How do you grip a surface that is acidic at one end, basic further along, and offers little more than alanines and a tyrosine to pack against? That is the problem at this site on a DUF6966 domain-containing protein from Mycobacterium sp. 852002-51163_SCH5372311. The binder is a nanobody, numbered sequentially along its chain. All structures and binding effects here are computed, not measured.

Target: MINAMQTDGTGRDRDVEVPPDLLSALNALIERLPAIDVGTGWTDGERWAARLTASRRRIARGDPYGVNDLLAAFGGMGSFSDLYLDDDLDGLRSRVAAIAYETARRLGIQA

Starting nanobody: QVQLQESGGGLVQAGGSLRLSCAASGNVFSVNDYGWYRQAPGKEREFVAAISRRGNATYADSVKGRFTISRDNAKNTVYLQMNSLKPEDTAVYYCASLSYGYWGQGTQVTVSS

Backbone model:
Amino acid sequence: MINAMQTDGTGRDRDVEVPPDLLSALNALIERLPAIDVGTGWTDGERWAARLTASRRRIARGDPYGVNDLLAAFGGMGSFSDLYLDDDLDGLRSRVAAIAYETARRLGIQA
Amino acid sequence: QVQLQESGGGLVQAGGSLRLSCAASGNVFSVNDYGWYRQAPGKEREFVAAISRRGNATYADSVKGRFTISRDNAKNTVYLQMNSLKPEDTAVYYCASLSYGYWGQGTQVTVSS
Repeated sequence: MINAMQTDGTGRDRDVEVPPDLLSALNALIERLPAIDVGTGWTDGERWAARLTASRRRIARGDPYGVNDLLAAFGGMGSFSDLYLDDDLDGLRSRVAAIAYETARRLGIQA
Repeated sequence: QVQLQESGGGLVQAGGSLRLSCAASGNVFSVNDYGWYRQAPGKEREFVAAISRRGNATYADSVKGRFTISRDNAKNTVYLQMNSLKPEDTAVYYCASLSYGYWGQGTQVTVSS
């Protein structure tokens, strides 16, 4: 993968440090998502929890684009943003997005 | 594309209140989530509050109970009501679209003791 315009040279990426609040909010969201499937016959909660877990794993291992991978879930038709969530989870989803966007801005990664 | 313009900043005494506005242009306001952030001199920009397209709000711990985020879809505007202001709330406040990463230019809030 070539990213000459977004690296700081020598193969070393920008500081991939993410706020502890991002990981805490993301973990809380992932843990609660499967419960939305109870009694519905659908697996949307489980599938989105898995998708967000993949992004969290990239972030945890220092992948320079892990936050961008997370943000990709929040755009477009049929995205995670379109999933109906109760008010509490809907707010938590917005909190995750908000912290992730600021993190991406700080790291110089455009969503 | 979304263009965001903040307003309502100013100088206020500690304990006072201000209401910030964020006017969004474009025809996609109602399908976007929005957030407020702030950056004090010499510090990193930090999250303050977010509001979903359905009106559900979340807040940073430091402002919970004192600040209220709201939105008016008819006016394409997001608000931040800031009560019980403290000197540590002094910062440039930014509005952002959370779905597309657009940022406003910022408005200065200065809280004097």

At the start, CDR2 faces the target's acidic D87 and D90, while CDR3 and the framework lie along the helix carrying its A98, Y101 and E102. In each change, the residue named is the binder's.

## Design 1: L98I

L98 in CDR3 packs against the target's A98 and Y101, with a backbone hydrogen bond to Y101. Introduced into the binder, L98I gives a greatly improved predicted affinity and becomes the running best.

I98 keeps the packing and adds the target's A97, although binder positions 98 and 100 lose their backbone bonds to Y101. Branching nearer the backbone probably suits this shallow hydrophobic patch.

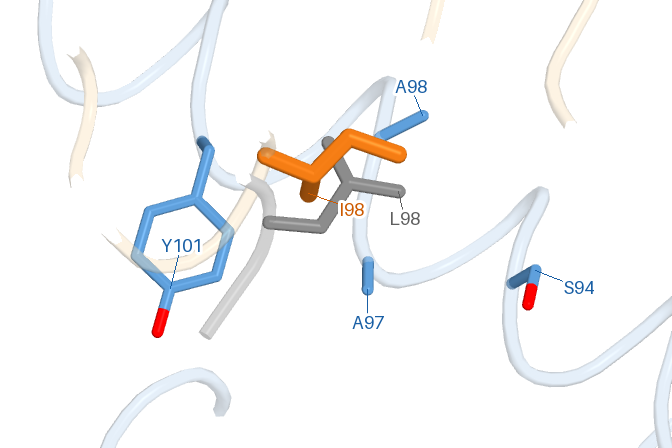
L98I by the target's A97, A98 and Y101, with the old side chain gray, the new orange and target residues blue. Here and below, any dashes link polar atoms that lie close in one sampled model; some don't hold up in repeat predictions, and the text doesn't count them.

## Design 2: R54L/Y59R

In CDR2, R54 forms salt bridges with the target's D87 and D90, packs on Y84 and hydrogen bonds to the L85 backbone. Y59 bonds through its backbone to the target's R95. Relative to the running best, R54L/Y59R is predicted to bind far worse.

No reliable binding mode emerges. Leucine cannot make salt bridges, and an arginine near the target's R95 may be repelled, so either could be responsible.

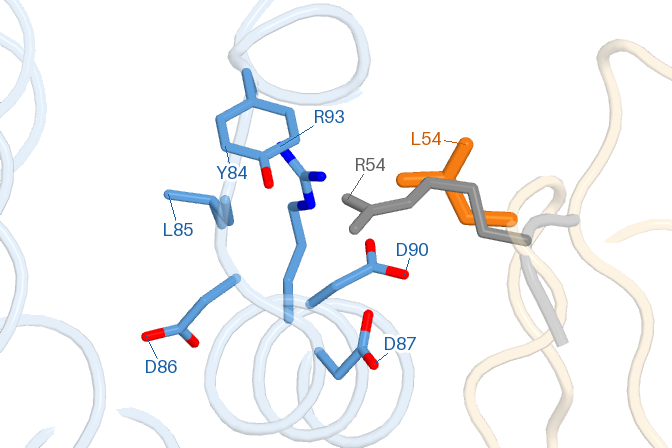
R54L near the target's Y84, L85, D87 and D90.

## Design 3: N56D/I98L

Let's talk about N56D/I98L. N56 in CDR2 hydrogen bonds to the target's D87 and D90, and I98 covers its A97, A98 and Y101. The pair badly hurts predicted binding.

The nanobody's placement becomes uncertain. Restoring leucine presumably gives back the earlier gain, and D56 would press a negative charge against two carboxylates.

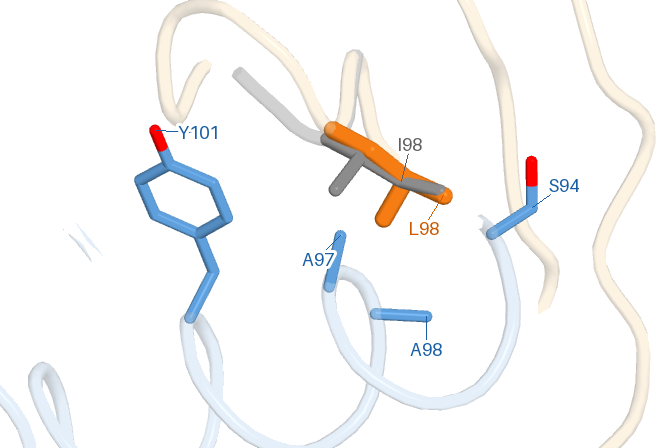
I98L beside the target's A97, A98 and Y101.

## Design 4: R53N

Here the change is R53N, at a CDR2 arginine that only grazes the target's S81. Predicted binding worsens sharply.

N53 makes no lasting contact, and so small a loss doesn't explain the result. Positive charge may matter near this acidic region: in the starting design, R53 pairs with the target's D82.

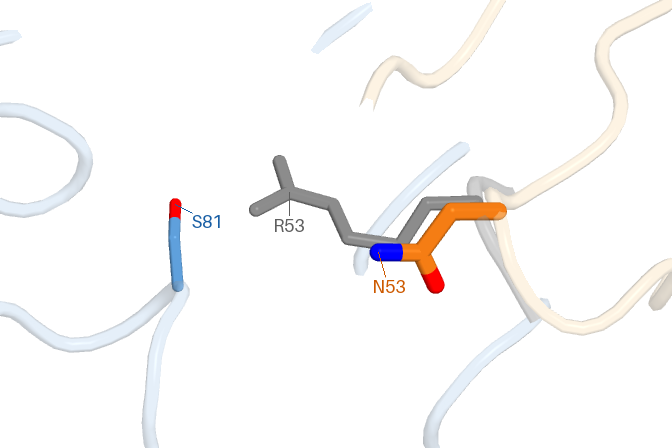
R53N near the target's S81.

## Design 5: D33N/T58I

D33 in CDR1 hydrogen bonds to the target's S94, while T58 in CDR2 packs against its G91 and R95 and hydrogen bonds to R95. With D33N/T58I introduced, predicted affinity is severely compromised.

The complex is too uncertain to read. Asparagine is a weaker acceptor than aspartate, and isoleucine has no hydroxyl, so both polar links may suffer.

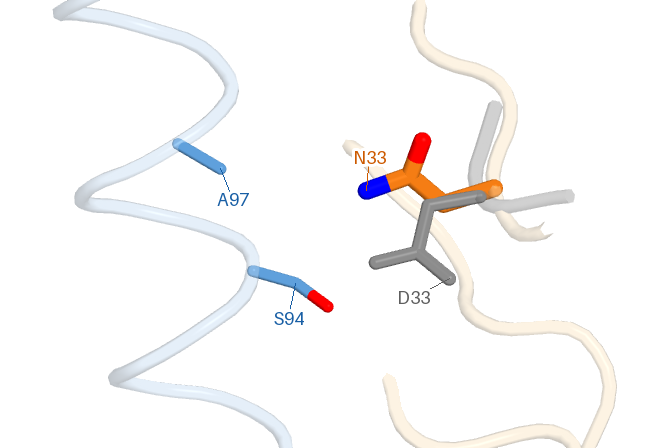
D33N beside the target's S94 and A97.

## Design 6: R53D/I98V

R53 brushes the target's S81, and I98 rests on its A97, A98 and Y101. Compared with the running best, R53D/I98V is expected to bind much worse.

D53 finds no stable partner, V98 no longer reaches the target's Y101, and the binder's R54 leaves Y84. Valine looks too short, but the charge reversal could matter as much.

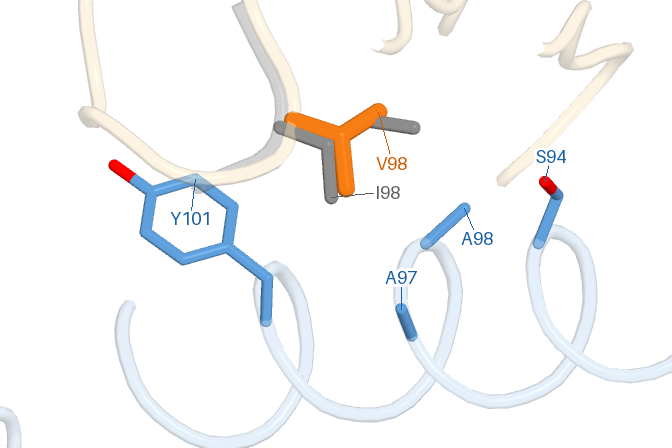
I98V by the target's A97, A98 and Y101.

## Design 7: Y100N/Y102S

Consider Y100N/Y102S, which replaces two CDR3 tyrosines that have no persistent target contact. It helps predicted binding, and both changes join the running best.

N100 still has no steady partner, and S102 just skims the target's Y101. These contacts don't account for the gain, which can't be assigned to either change.

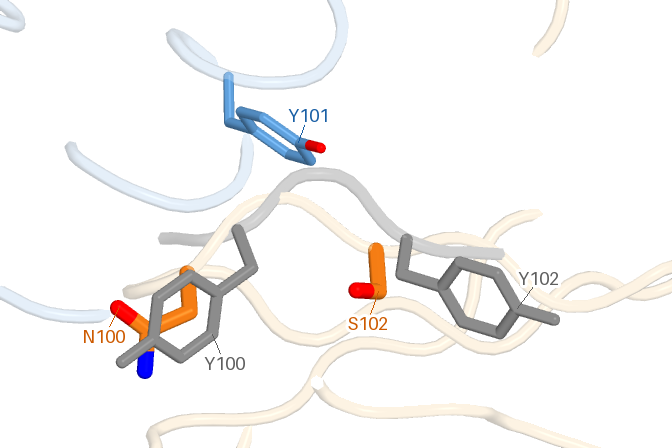
Y100N and Y102S near the target's Y101.

## Design 8: D33N/I51V

This design combines D33N, at the hydrogen bond to the target's S94, with I51V, at a CDR2 residue without steady target contact. Modelled binding falls steeply.

No dependable pose is found. D33N is shared with design 5, which casts suspicion on it, though I51V might disturb the loop's support.

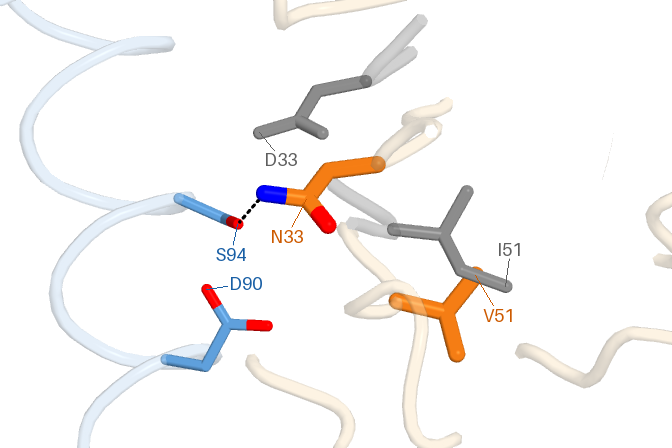
D33N and I51V near the target's D90 and S94.

## Design 9: R54S

R54 engages the target's Y84, L85, D87 and D90, despite lying near its like-charged R93. Introduced alone, R54S lowers predicted affinity.

S54 only brushes D90, and a new salt bridge from the binder's E44 to the target's R106 doesn't make up for it. Serine presumably lacks the reach and charge this acidic patch calls for.

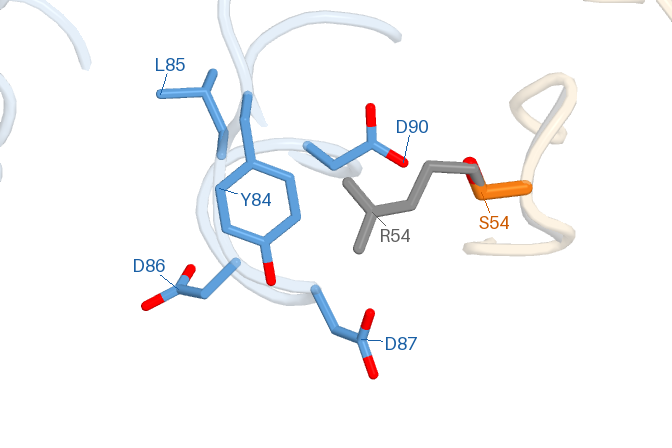
R54S by the target's Y84, L85, D87 and D90.

## Design 10: I98Q

I98 now packs on the target's A97 and A98. Against the running best, I98Q is predicted to bind far more weakly.

The binder has no well-defined position. An amide is probably a poor match for alanine methyl groups, which offer it no hydrogen bonds.

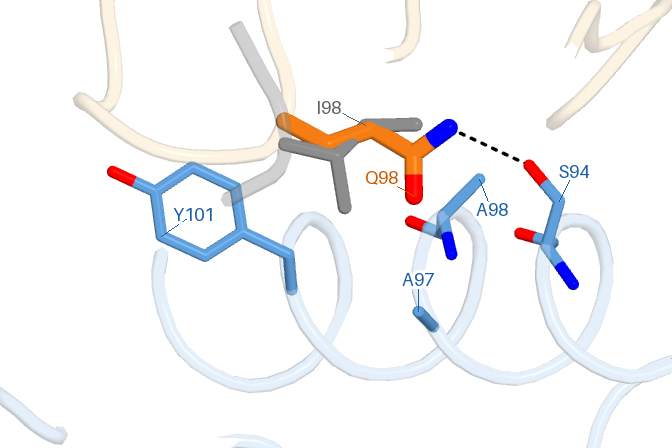
I98Q beside the target's A97, A98 and Y101.

## Design 11: S52R/R54W

Take S52R/R54W. S52 in CDR2 hydrogen bonds to the target's D90, which also pairs with the binder's R54. The changes greatly hurt predicted binding.

No convincing complex forms. Moving the arginine to 52 doesn't preserve the interface, perhaps because two bulky side chains crowd the target's D90.

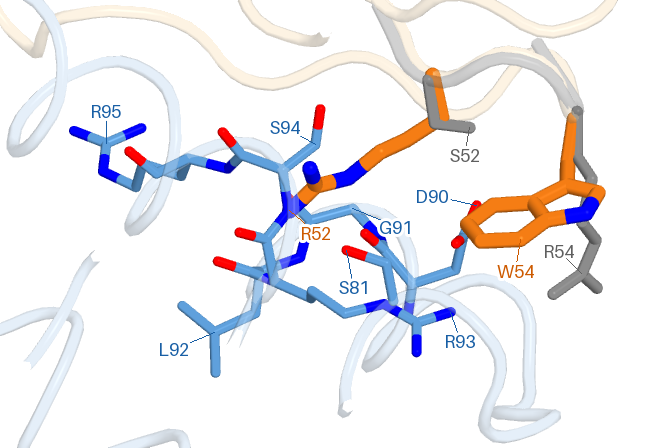
S52R and R54W around the target's D90, R93 and S94.

## Design 12: D33T

This time D33T alone alters the residue bonded to the target's S94. Computed binding worsens greatly.

The pose becomes unreliable, so position 33 matters in its own right. Threonine can hydrogen bond, but like asparagine it is neutral, suggesting that the carboxylate is what counts.

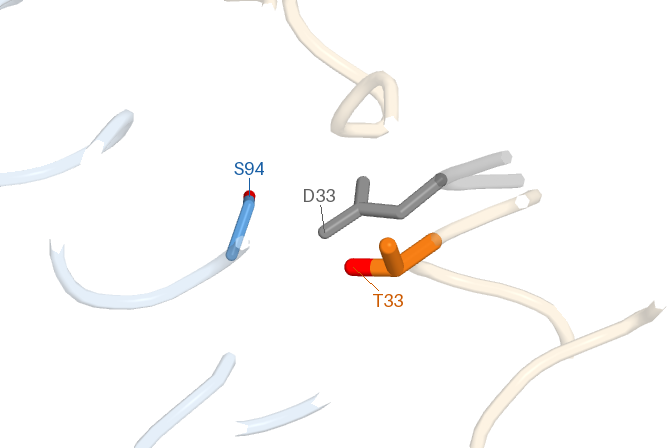
D33T beside the target's S94.

## Design 13: I98M

I98 sits against the target's A97 and A98. Swapping in methionine, I98M, leaves predicted affinity heavily compromised.

No trustworthy placement results. Hydrophobicity alone seems insufficient: flexible methionine, like leucine, lacks isoleucine's branch next to the backbone.

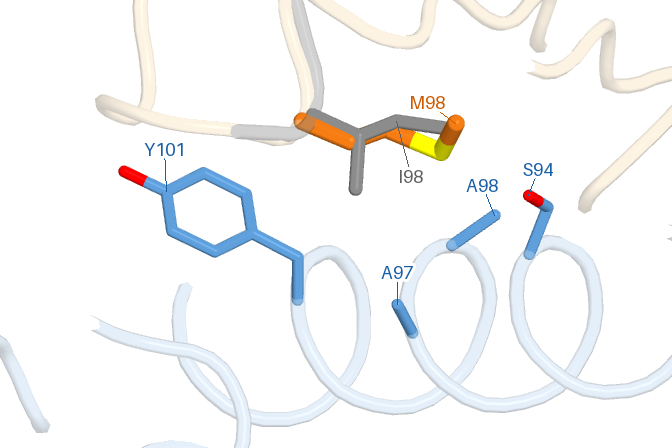
I98M by the target's A97, A98 and Y101.

## Design 14: R53K/T58D

R53 now has no steady contact, while T58 packs against and hydrogen bonds to the target's R95. Relative to the running best, R53K/T58D is predicted to bind better, and both changes are carried forward.

K53 keeps the positive charge and grazes the target's S81. D58 forms a salt bridge with the target's R95 and packs against G91 and L92, while the binder's A50 settles onto the target's S94. The salt bridge is a plausible cause, though neither change is tested alone.

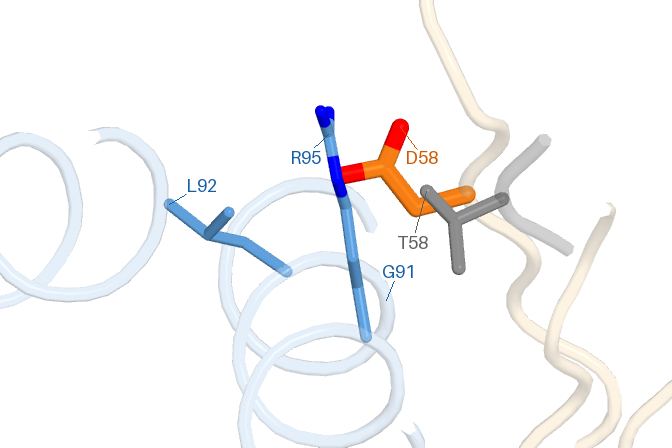
T58D beside the target's G91, L92 and R95.

## Design 15: S52H/R54L

Now for S52H/R54L, which replaces two CDR2 residues that bond to the target's D90. It does heavy damage to predicted binding.

The binding mode is unresolved. Leucine gives up the salt bridges, and histidine may be too large for serine's place.

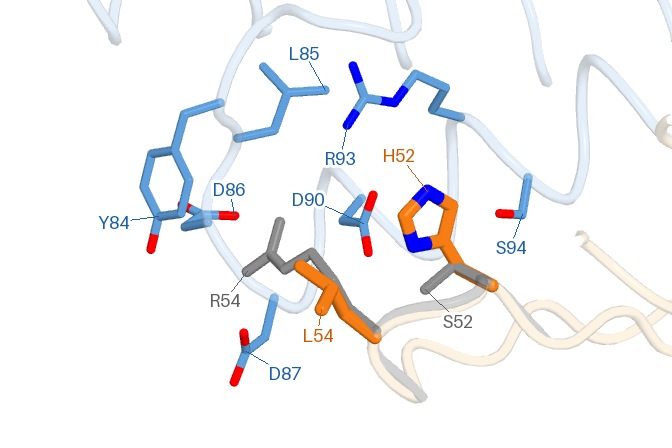
S52H and R54L near the target's Y84, D87 and D90.

## Design 16: R54S/D58F

R54 pairs with the target's D87 and D90, and D58 with its R95. With R54S/D58F, modelled binding deteriorates sharply.

The nanobody adopts a different pose, with S54 making no steady contact and F58 against the target's V16, P64, L107 and I109. Removing both charged anchors probably releases CDR2, and the new hydrophobic contacts don't compensate.

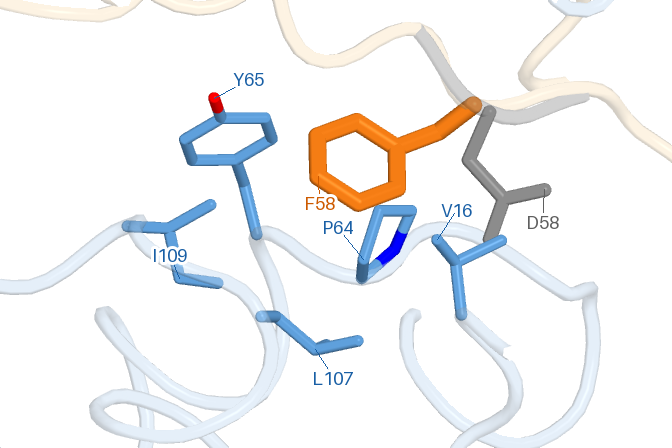
D58F with the target's V16, P64, L107 and I109.

## Design 17: A50G/R54Y

A50 in CDR2 packs on the target's S94, and R54 bridges its D87 and D90. Introduced together, A50G/R54Y gives a much lower predicted affinity.

G50 hardly reaches S94, and Y54 only grazes D90. The binder's N56 also loses its bond to the target's D87, and D58 its packing on L92. Losing both a methyl group and a charge seems to loosen the loop.

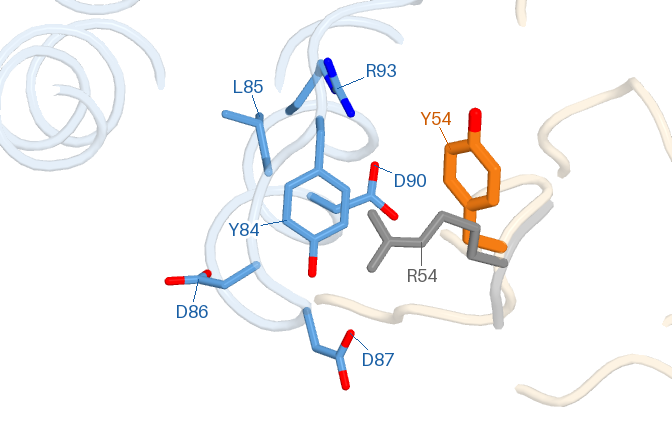
R54Y near the target's Y84, L85, D87 and D90.

## What the target wants

The best overall is design 14, carrying R53K/T58D/L98I/Y100N/Y102S. It has a confidently modelled interface and is predicted to bind far better than the start.

Final nanobody: QVQLQESGGGLVQAGGSLRLSCAASGNVFSVNDYGWYRQAPGKEREFVAAISKRGNADYADSVKGRFTISRDNAKNTVYLQMNSLKPEDTAVYYCASISNGSWGQGTQVTVSS

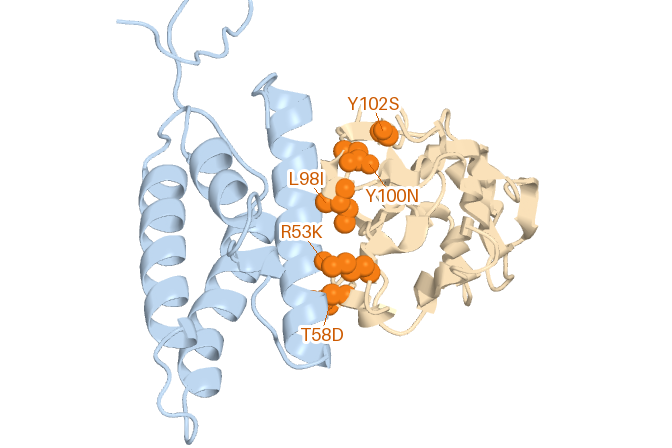
The final complex, with the target pale blue, the binder pale orange and changed side chains as orange spheres.

The predictions favor a CDR2 that matches the target's charges: arginine at binder position 54 for the target's D87 and D90, and aspartate at 58 for its R95. Small, neutral hydrogen bonders at 52 and 56 complete that network, although they are only changed in pairs. Position 53 seems to prefer a positive charge despite making little contact.

Outside CDR2, the predictions favor aspartate at binder position 33 for the target's S94, and isoleucine at 98 for its A97, A98 and Y101. The binder's Y37, F47 and W103, never varied, supply aromatic packing along the same helix, and its positions 100 and 102 do well with smaller polar residues.

The changes to avoid, on these predictions, are removing the charge at binder positions 33, 53 or 54, and putting a polar, shorter or more flexible side chain at 98. Bulk at 52, an acid at 56 and hydrophobic residues at 58 also look unfavorable, though each appears only alongside another change.